# Varying a nanobody against a DUF1905 protein

The target is a DUF1905 domain-containing protein from Actinomycetes.

Target sequence: MSSQEFEFTAEVWQAPAGTWHFVALPEPVADEIADRHPRSGPGFGAVPVTVTVGGTTWSTSLFPDKARGTYVLPMKKPVLRAEGLEAGDRAGVRLRTGR

Starting nanobody, numbered sequentially along the chain: QVQLQESGGGLVQAGGSLRLSCTTSGFSVSRFSLSWFRQAPGEEREFVGAIRNFGLRLDYADSVKGRFTISRDNAKNTFYLQMNSLKTEDTAVYYCARPMYLGLGKYEFVWGQGTQVTVSS

Nothing here has been measured: the structures and all effects on binding are computed predictions.

## 1. Y101W

The binder's Y101, in CDR3, rests against target F6, P28 and V29 and hydrogen-bonds to the backbone of E7. Can you tell whether Y101W makes a weaker binder than our starting baseline?

Yes, the prediction is weaker, and we keep tyrosine. No reliable pose emerges, but tryptophan is bulkier and lacks the hydroxyl, so it may be unable to keep that bond.

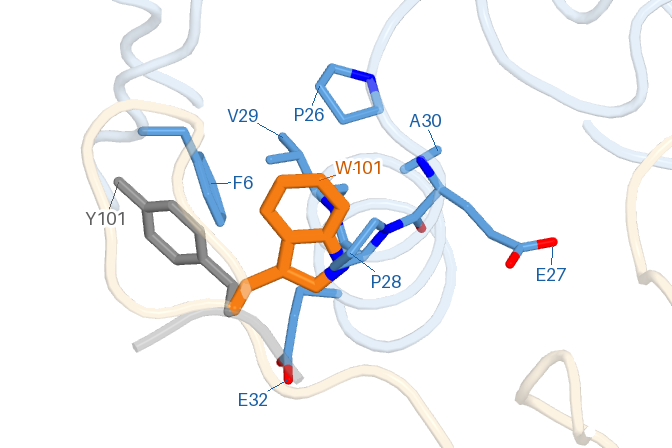
Y101W is overlaid on the earlier pose near target F6, P28 and V29, with the old side chain gray, the new one orange and target residues blue. In every panel, a dashed line is a polar contact in that particular model; the text follows the consensus of the predictions, so the two can differ.

## 2. F32N and F54V

The binder's F32, in CDR1, lies along target helix residues D31, E32 and D35. Its F54, in CDR2, touches target A30, A34, P64, G69, T70 and Y71. Do F32N and F54V do anything to binding?

Not really: predicted binding is about the same, and the baseline stands. N32 only grazes the helix, while V54 retains target P64, T70 and Y71. Binder N53 loses its hydrogen bond to target D31, but new packing by binder R52 and R57 may compensate.

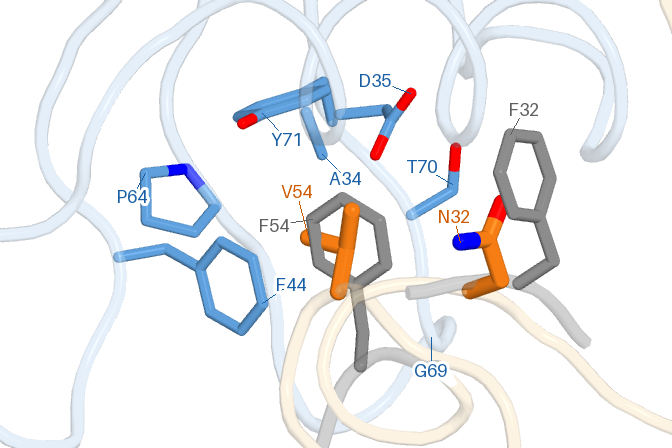
F54V and F32N appear with target D35, P64, T70 and Y71.

## 3. F32K

Now F32K puts a positive charge where the binder's ring meets the acidic target residues D31, E32 and D35. In what direction, if any, does binding move?

Downward, in the prediction, so F32 stays. The pose is too uncertain to explain why, but opposite charge alone appears insufficient here.

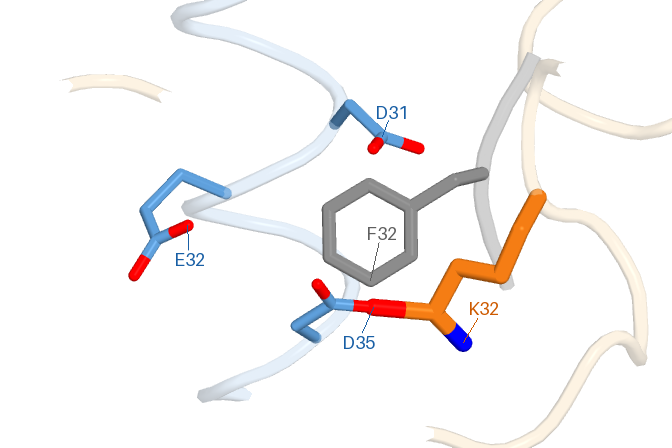
F32K is shown beside target D31, E32 and D35.

## 4. P99A and L104S

In the binder's CDR3, P99 sits against target E27 and P28, while L104 brushes target E7. Is binding lost with P99A and L104S?

No, a gain is predicted, and this design becomes the baseline. A99 keeps only target P28, S104 remains peripheral, and binder S33 loses a hydrogen bond to target E27. These contacts do not explain the gain, and neither mutation can take the credit alone.

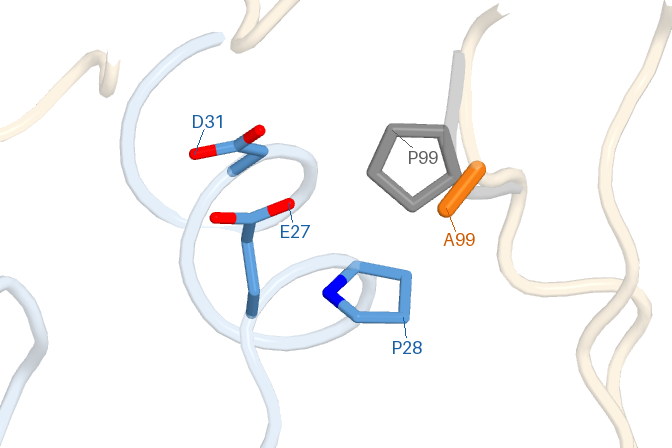
P99A is shown with target E27, P28 and D31.

## 5. F32Y and L58I

The binder's F32 now touches target D31 and D35, while its L58, in CDR2, makes no lasting contact. If we make F32Y and L58I, does binding suffer?

No, it is expected to hold steady, and neither mutation is kept. Y32 adds a hydrogen bond to target D35, binder S33 regains its bond to target E27, and I58 stays off the interface. Such bonds may merely replace bonds to water.

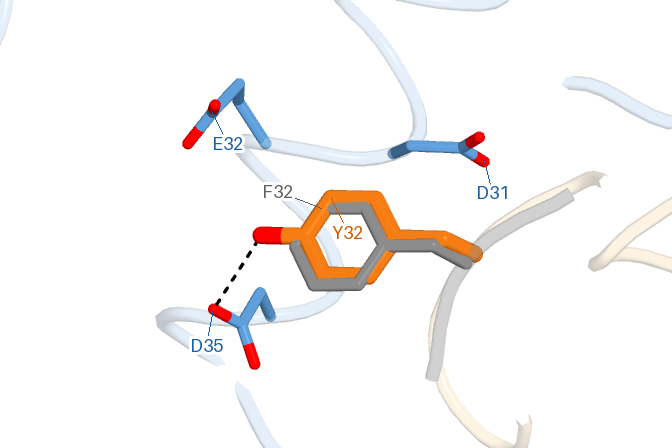
F32Y appears alongside target D31, E32 and D35.

## 6. F54I

The binder's F54 currently spans target A30, A34, F44, P64, G69, T70 and Y71. Is the smaller, branched F54I variant a stronger or weaker binder than the baseline?

Stronger, by prediction, and we carry it forward. I54 keeps target P64, G69, T70 and Y71. Binder R52 and R57 gain contacts with the target around G69, although binder N53 lets go of target D31. Perhaps a smaller side chain lets CDR2 settle closer. Valine accompanies a similar shift in design 2, where F32N obscures its effect.

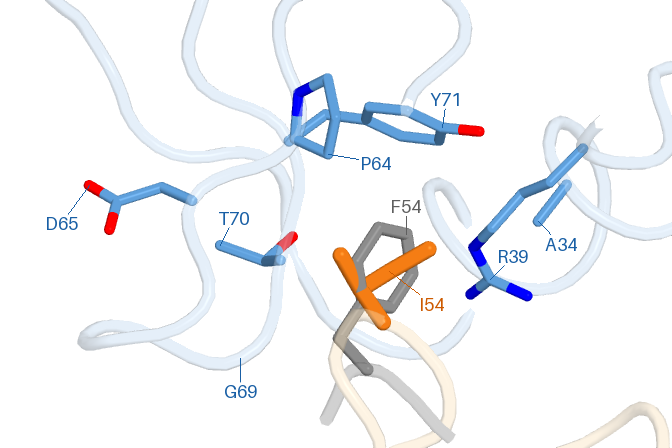
F54I is shown among target P64, G69, T70 and Y71.

## 7. F32K and S33N

In CDR1, the binder's F32 touches target D31 and D35. Its neighbor S33 touches target E27 and hydrogen-bonds to target D31 through both backbone and side chain. Would you say F32K with S33N makes a weaker binder?

Yes, much weaker as modelled, so we drop both. K32 forms a salt bridge with target D35, but N33 lacks serine's side-chain bond, and binder R31 and R57 lose some packing. Lysine is already unfavorable alone; the missing bond may add to the cost.

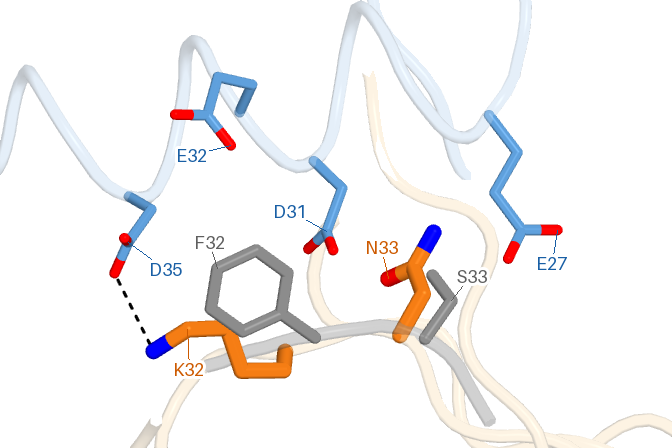
S33N and F32K appear with target E27, D31, E32 and D35.

## 8. R31V

The binder's R31, in CDR1, lies against target D35, forming a salt bridge with its side chain and a hydrogen bond with its backbone. Does R31V affect binding at all?

Yes, predicted binding falls sharply, and arginine stays. V31 hardly reaches target D35. A short, uncharged side chain can supply neither polar interaction, which probably explains the loss.

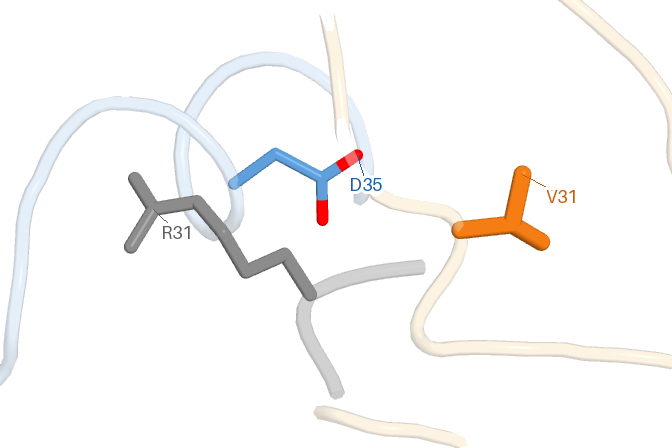
R31V is shown at target D35, with the old binder overlaid on the new pose.

## 9. Y101L

Return to the binder's Y101, which covers target F6, P28 and V29 and bonds to the E7 backbone. Which way, if any, does Y101L move binding?

Downward in the calculation, so the baseline holds. L101 touches target F6, V29 and E32 but gives up P28 and the hydrogen bond. This site seems to need more than hydrophobic bulk.

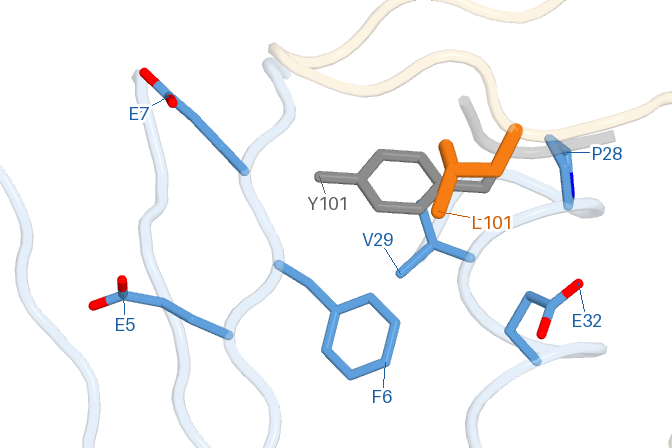
Y101L appears among target F6, E7, P28, V29 and E32.

## 10. R57L and Y107F

The binder's R57, in CDR2, touches target A67 and G69 and hydrogen-bonds to the A67 backbone. Its Y107, in CDR3, rests on target P26, P28 and V29. Do we lose binding with R57L and Y107F?

No, modelled binding improves, and both join the baseline. L57 keeps only target G69, while F107 retains the old ring's contacts and adds target F8. Removing the hydroxyl may suit this nonpolar patch, though we cannot separate the two mutations.

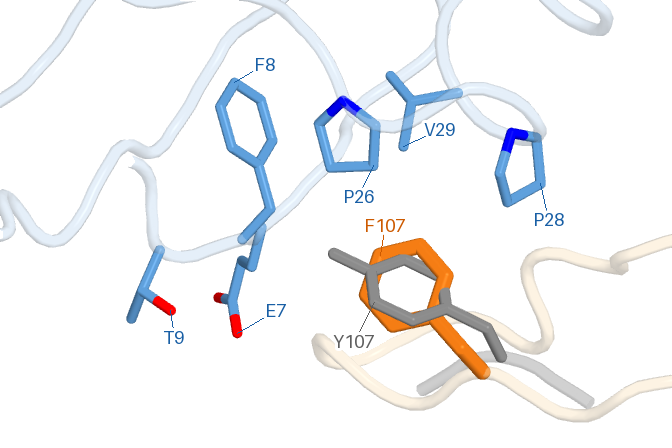
Y107F is shown with target F8, P26, P28 and V29.

## 11. F32Y and M100G

The binder's F32 still meets target D31 and D35, and its M100, in CDR3, skims target P28. Would binding suffer under F32Y and M100G?

Yes, it is predicted to suffer, and we keep neither. Y32 again hydrogen-bonds to target D35, and G100 still only skims P28. Since the earlier design containing F32Y is neutral, suspicion falls on glycine, which may loosen CDR3, but it is not tested alone.

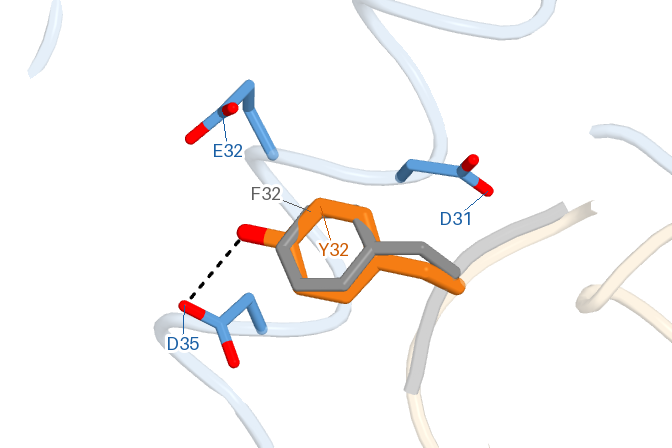
F32Y is drawn against target D31, E32 and D35.

## 12. S33K and N53K

The binder's S33 touches target E27 and hydrogen-bonds to D31. Its N53, in CDR2, lightly contacts target D31, A34 and F44. With S33K and N53K, is the binder stronger or weaker than the baseline?

Far weaker, the prediction says, and both are discarded. There is no dependable pose to inspect. Despite the nearby acids, lysine may be too long for serine's place, although either mutation could be responsible.

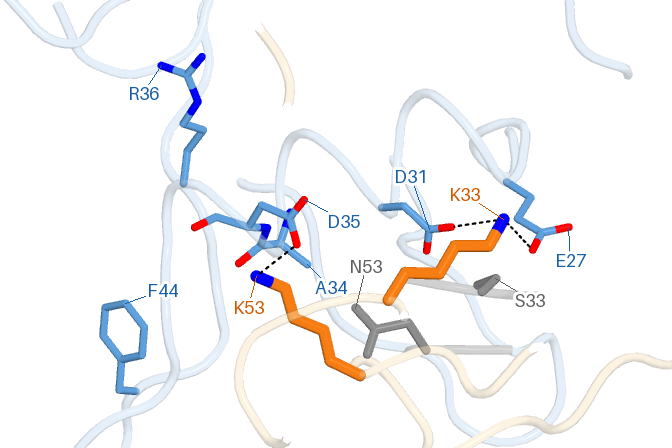
N53K and S33K appear near target E27, D31, A34 and F44.

## 13. R31K and L57D

The binder's R31 holds target D35 by a salt bridge and a backbone hydrogen bond, and its L57 touches target G69. R31K preserves a positive charge, while L57D adds a negative one. Might the pair make a weaker binder?

Yes, the computed loss is large, so the baseline stays. K31 makes neither bond, D57 just brushes target K66, and binder I54 loses a contact with target F44. Arginine's reach and branched, hydrogen-bonding tip may matter beyond its charge, though aspartate could share the blame.

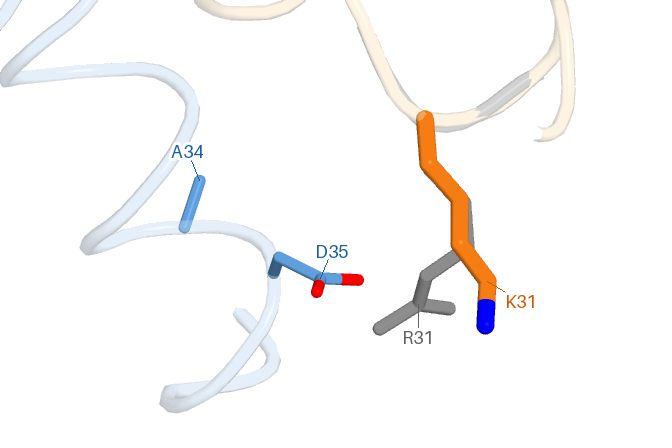
R31K is shown beside target A34 and D35.

## 14. R52I and L57V

In the binder's CDR2, R52 forms a salt bridge with target E27, and both R52 and L57 touch target G69. Do R52I and L57V make any difference to binding?

Yes, they are predicted to weaken it greatly, and neither is kept. The pose is uncertain, but isoleucine cannot form the salt bridge. That is a plausible cause, with valine's share unknown.

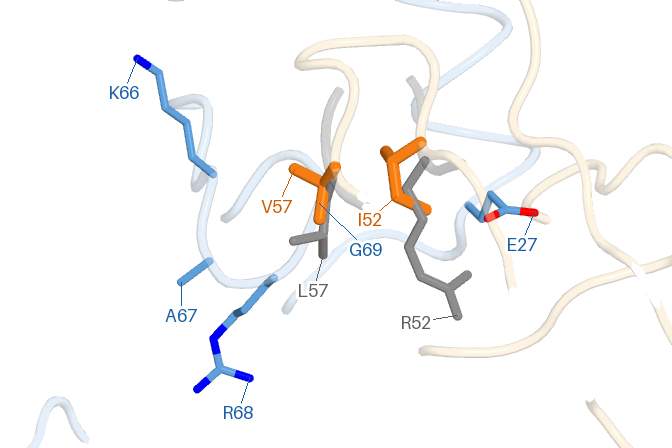
L57V and R52I are overlaid on the earlier pose near target E27, K66, A67 and G69.

## 15. S33F and L57F

Consider the binder's S33, set against target E27 and D31, and its L57, against target G69. In which direction, if any, do S33F and L57F take binding?

Steeply downward, as computed, and we discard both. No trustworthy pose results. Every design replacing S33 with something larger fares badly, suggesting a tight polar site, although each carries a second mutation.

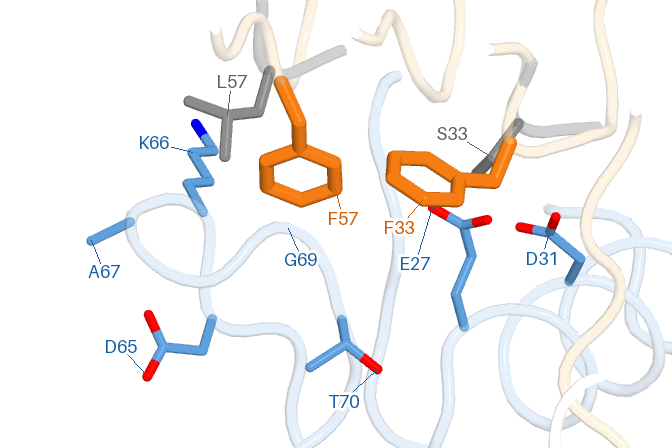
L57F and S33F are overlaid on the earlier pose near target E27, D31, A67 and G69.

## 16. L57I and Y101W

The binder's L57 touches target G69, while its Y101 covers target F6, P28 and V29 and bonds to the E7 backbone. Is binding lost with L57I and Y101W?

Yes, predicted binding declines greatly, and the baseline stands. I57 shifts to target K66. W101 keeps the nonpolar contacts but lacks the hydrogen bond, as leucine does. That supports a role for tyrosine's hydroxyl, though L57I may contribute to the loss.

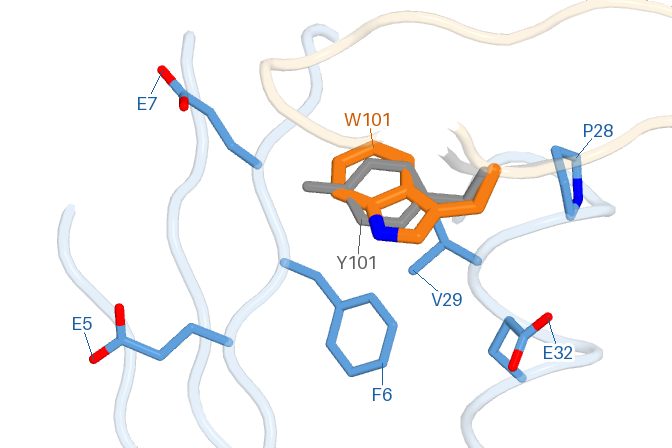
Y101W appears with target F6, E7, P28 and V29.

## What does this target want from a binder?

The best is design 10, which carries F54I, R57L, P99A, L104S and Y107F and is predicted to bind far better than the start.

Final sequence: QVQLQESGGGLVQAGGSLRLSCTTSGFSVSRFSLSWFRQAPGEEREFVGAIRNIGLLLDYADSVKGRFTISRDNAKNTFYLQMNSLKTEDTAVYYCARAMYLGSGKFEFVWGQGTQVTVSS

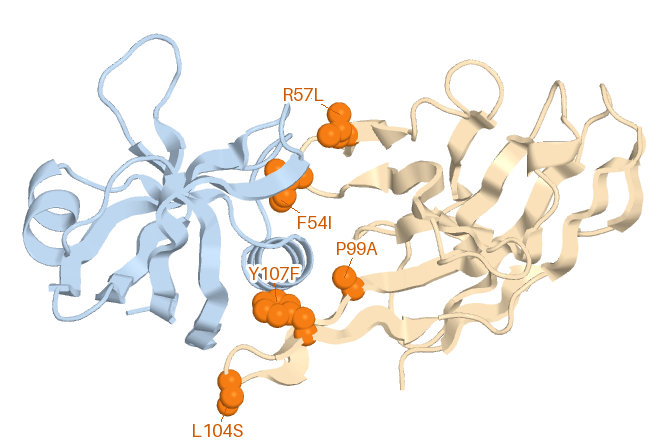
The final complex shows the target in pale blue and the binder in pale orange, with side chains that differ from the start as orange spheres.

Along the target's acidic helix, the predictions favor arginines: binder R31 pairs with target D35, R52 with target E27, and R98, never varied, with target E32. Among them, the binder's small S33 hydrogen-bonds to target D31, and its uncharged F32 lies against the helix.

On the target's nonpolar patch around P28 and V29, they favor aromatic rings: binder Y101, which also bonds to the target's E7 backbone, and F107, which reaches target F8. Binder A99 sits alongside. Near target P64 and Y71, they prefer isoleucine to phenylalanine at binder position 54, with L57 nearby on target G69. Only F54I is isolated as a gain; the other retained mutations arrive in pairs.

The predictions argue against shortening binder R31, placing lysine at 32, or exchanging Y101 for leucine or tryptophan. Paired mutations also warn, less directly, against enlarging binder S33, removing R52, or putting glycine at 100. Even on this acidic surface, well-placed charges appear to count for more than extra ones.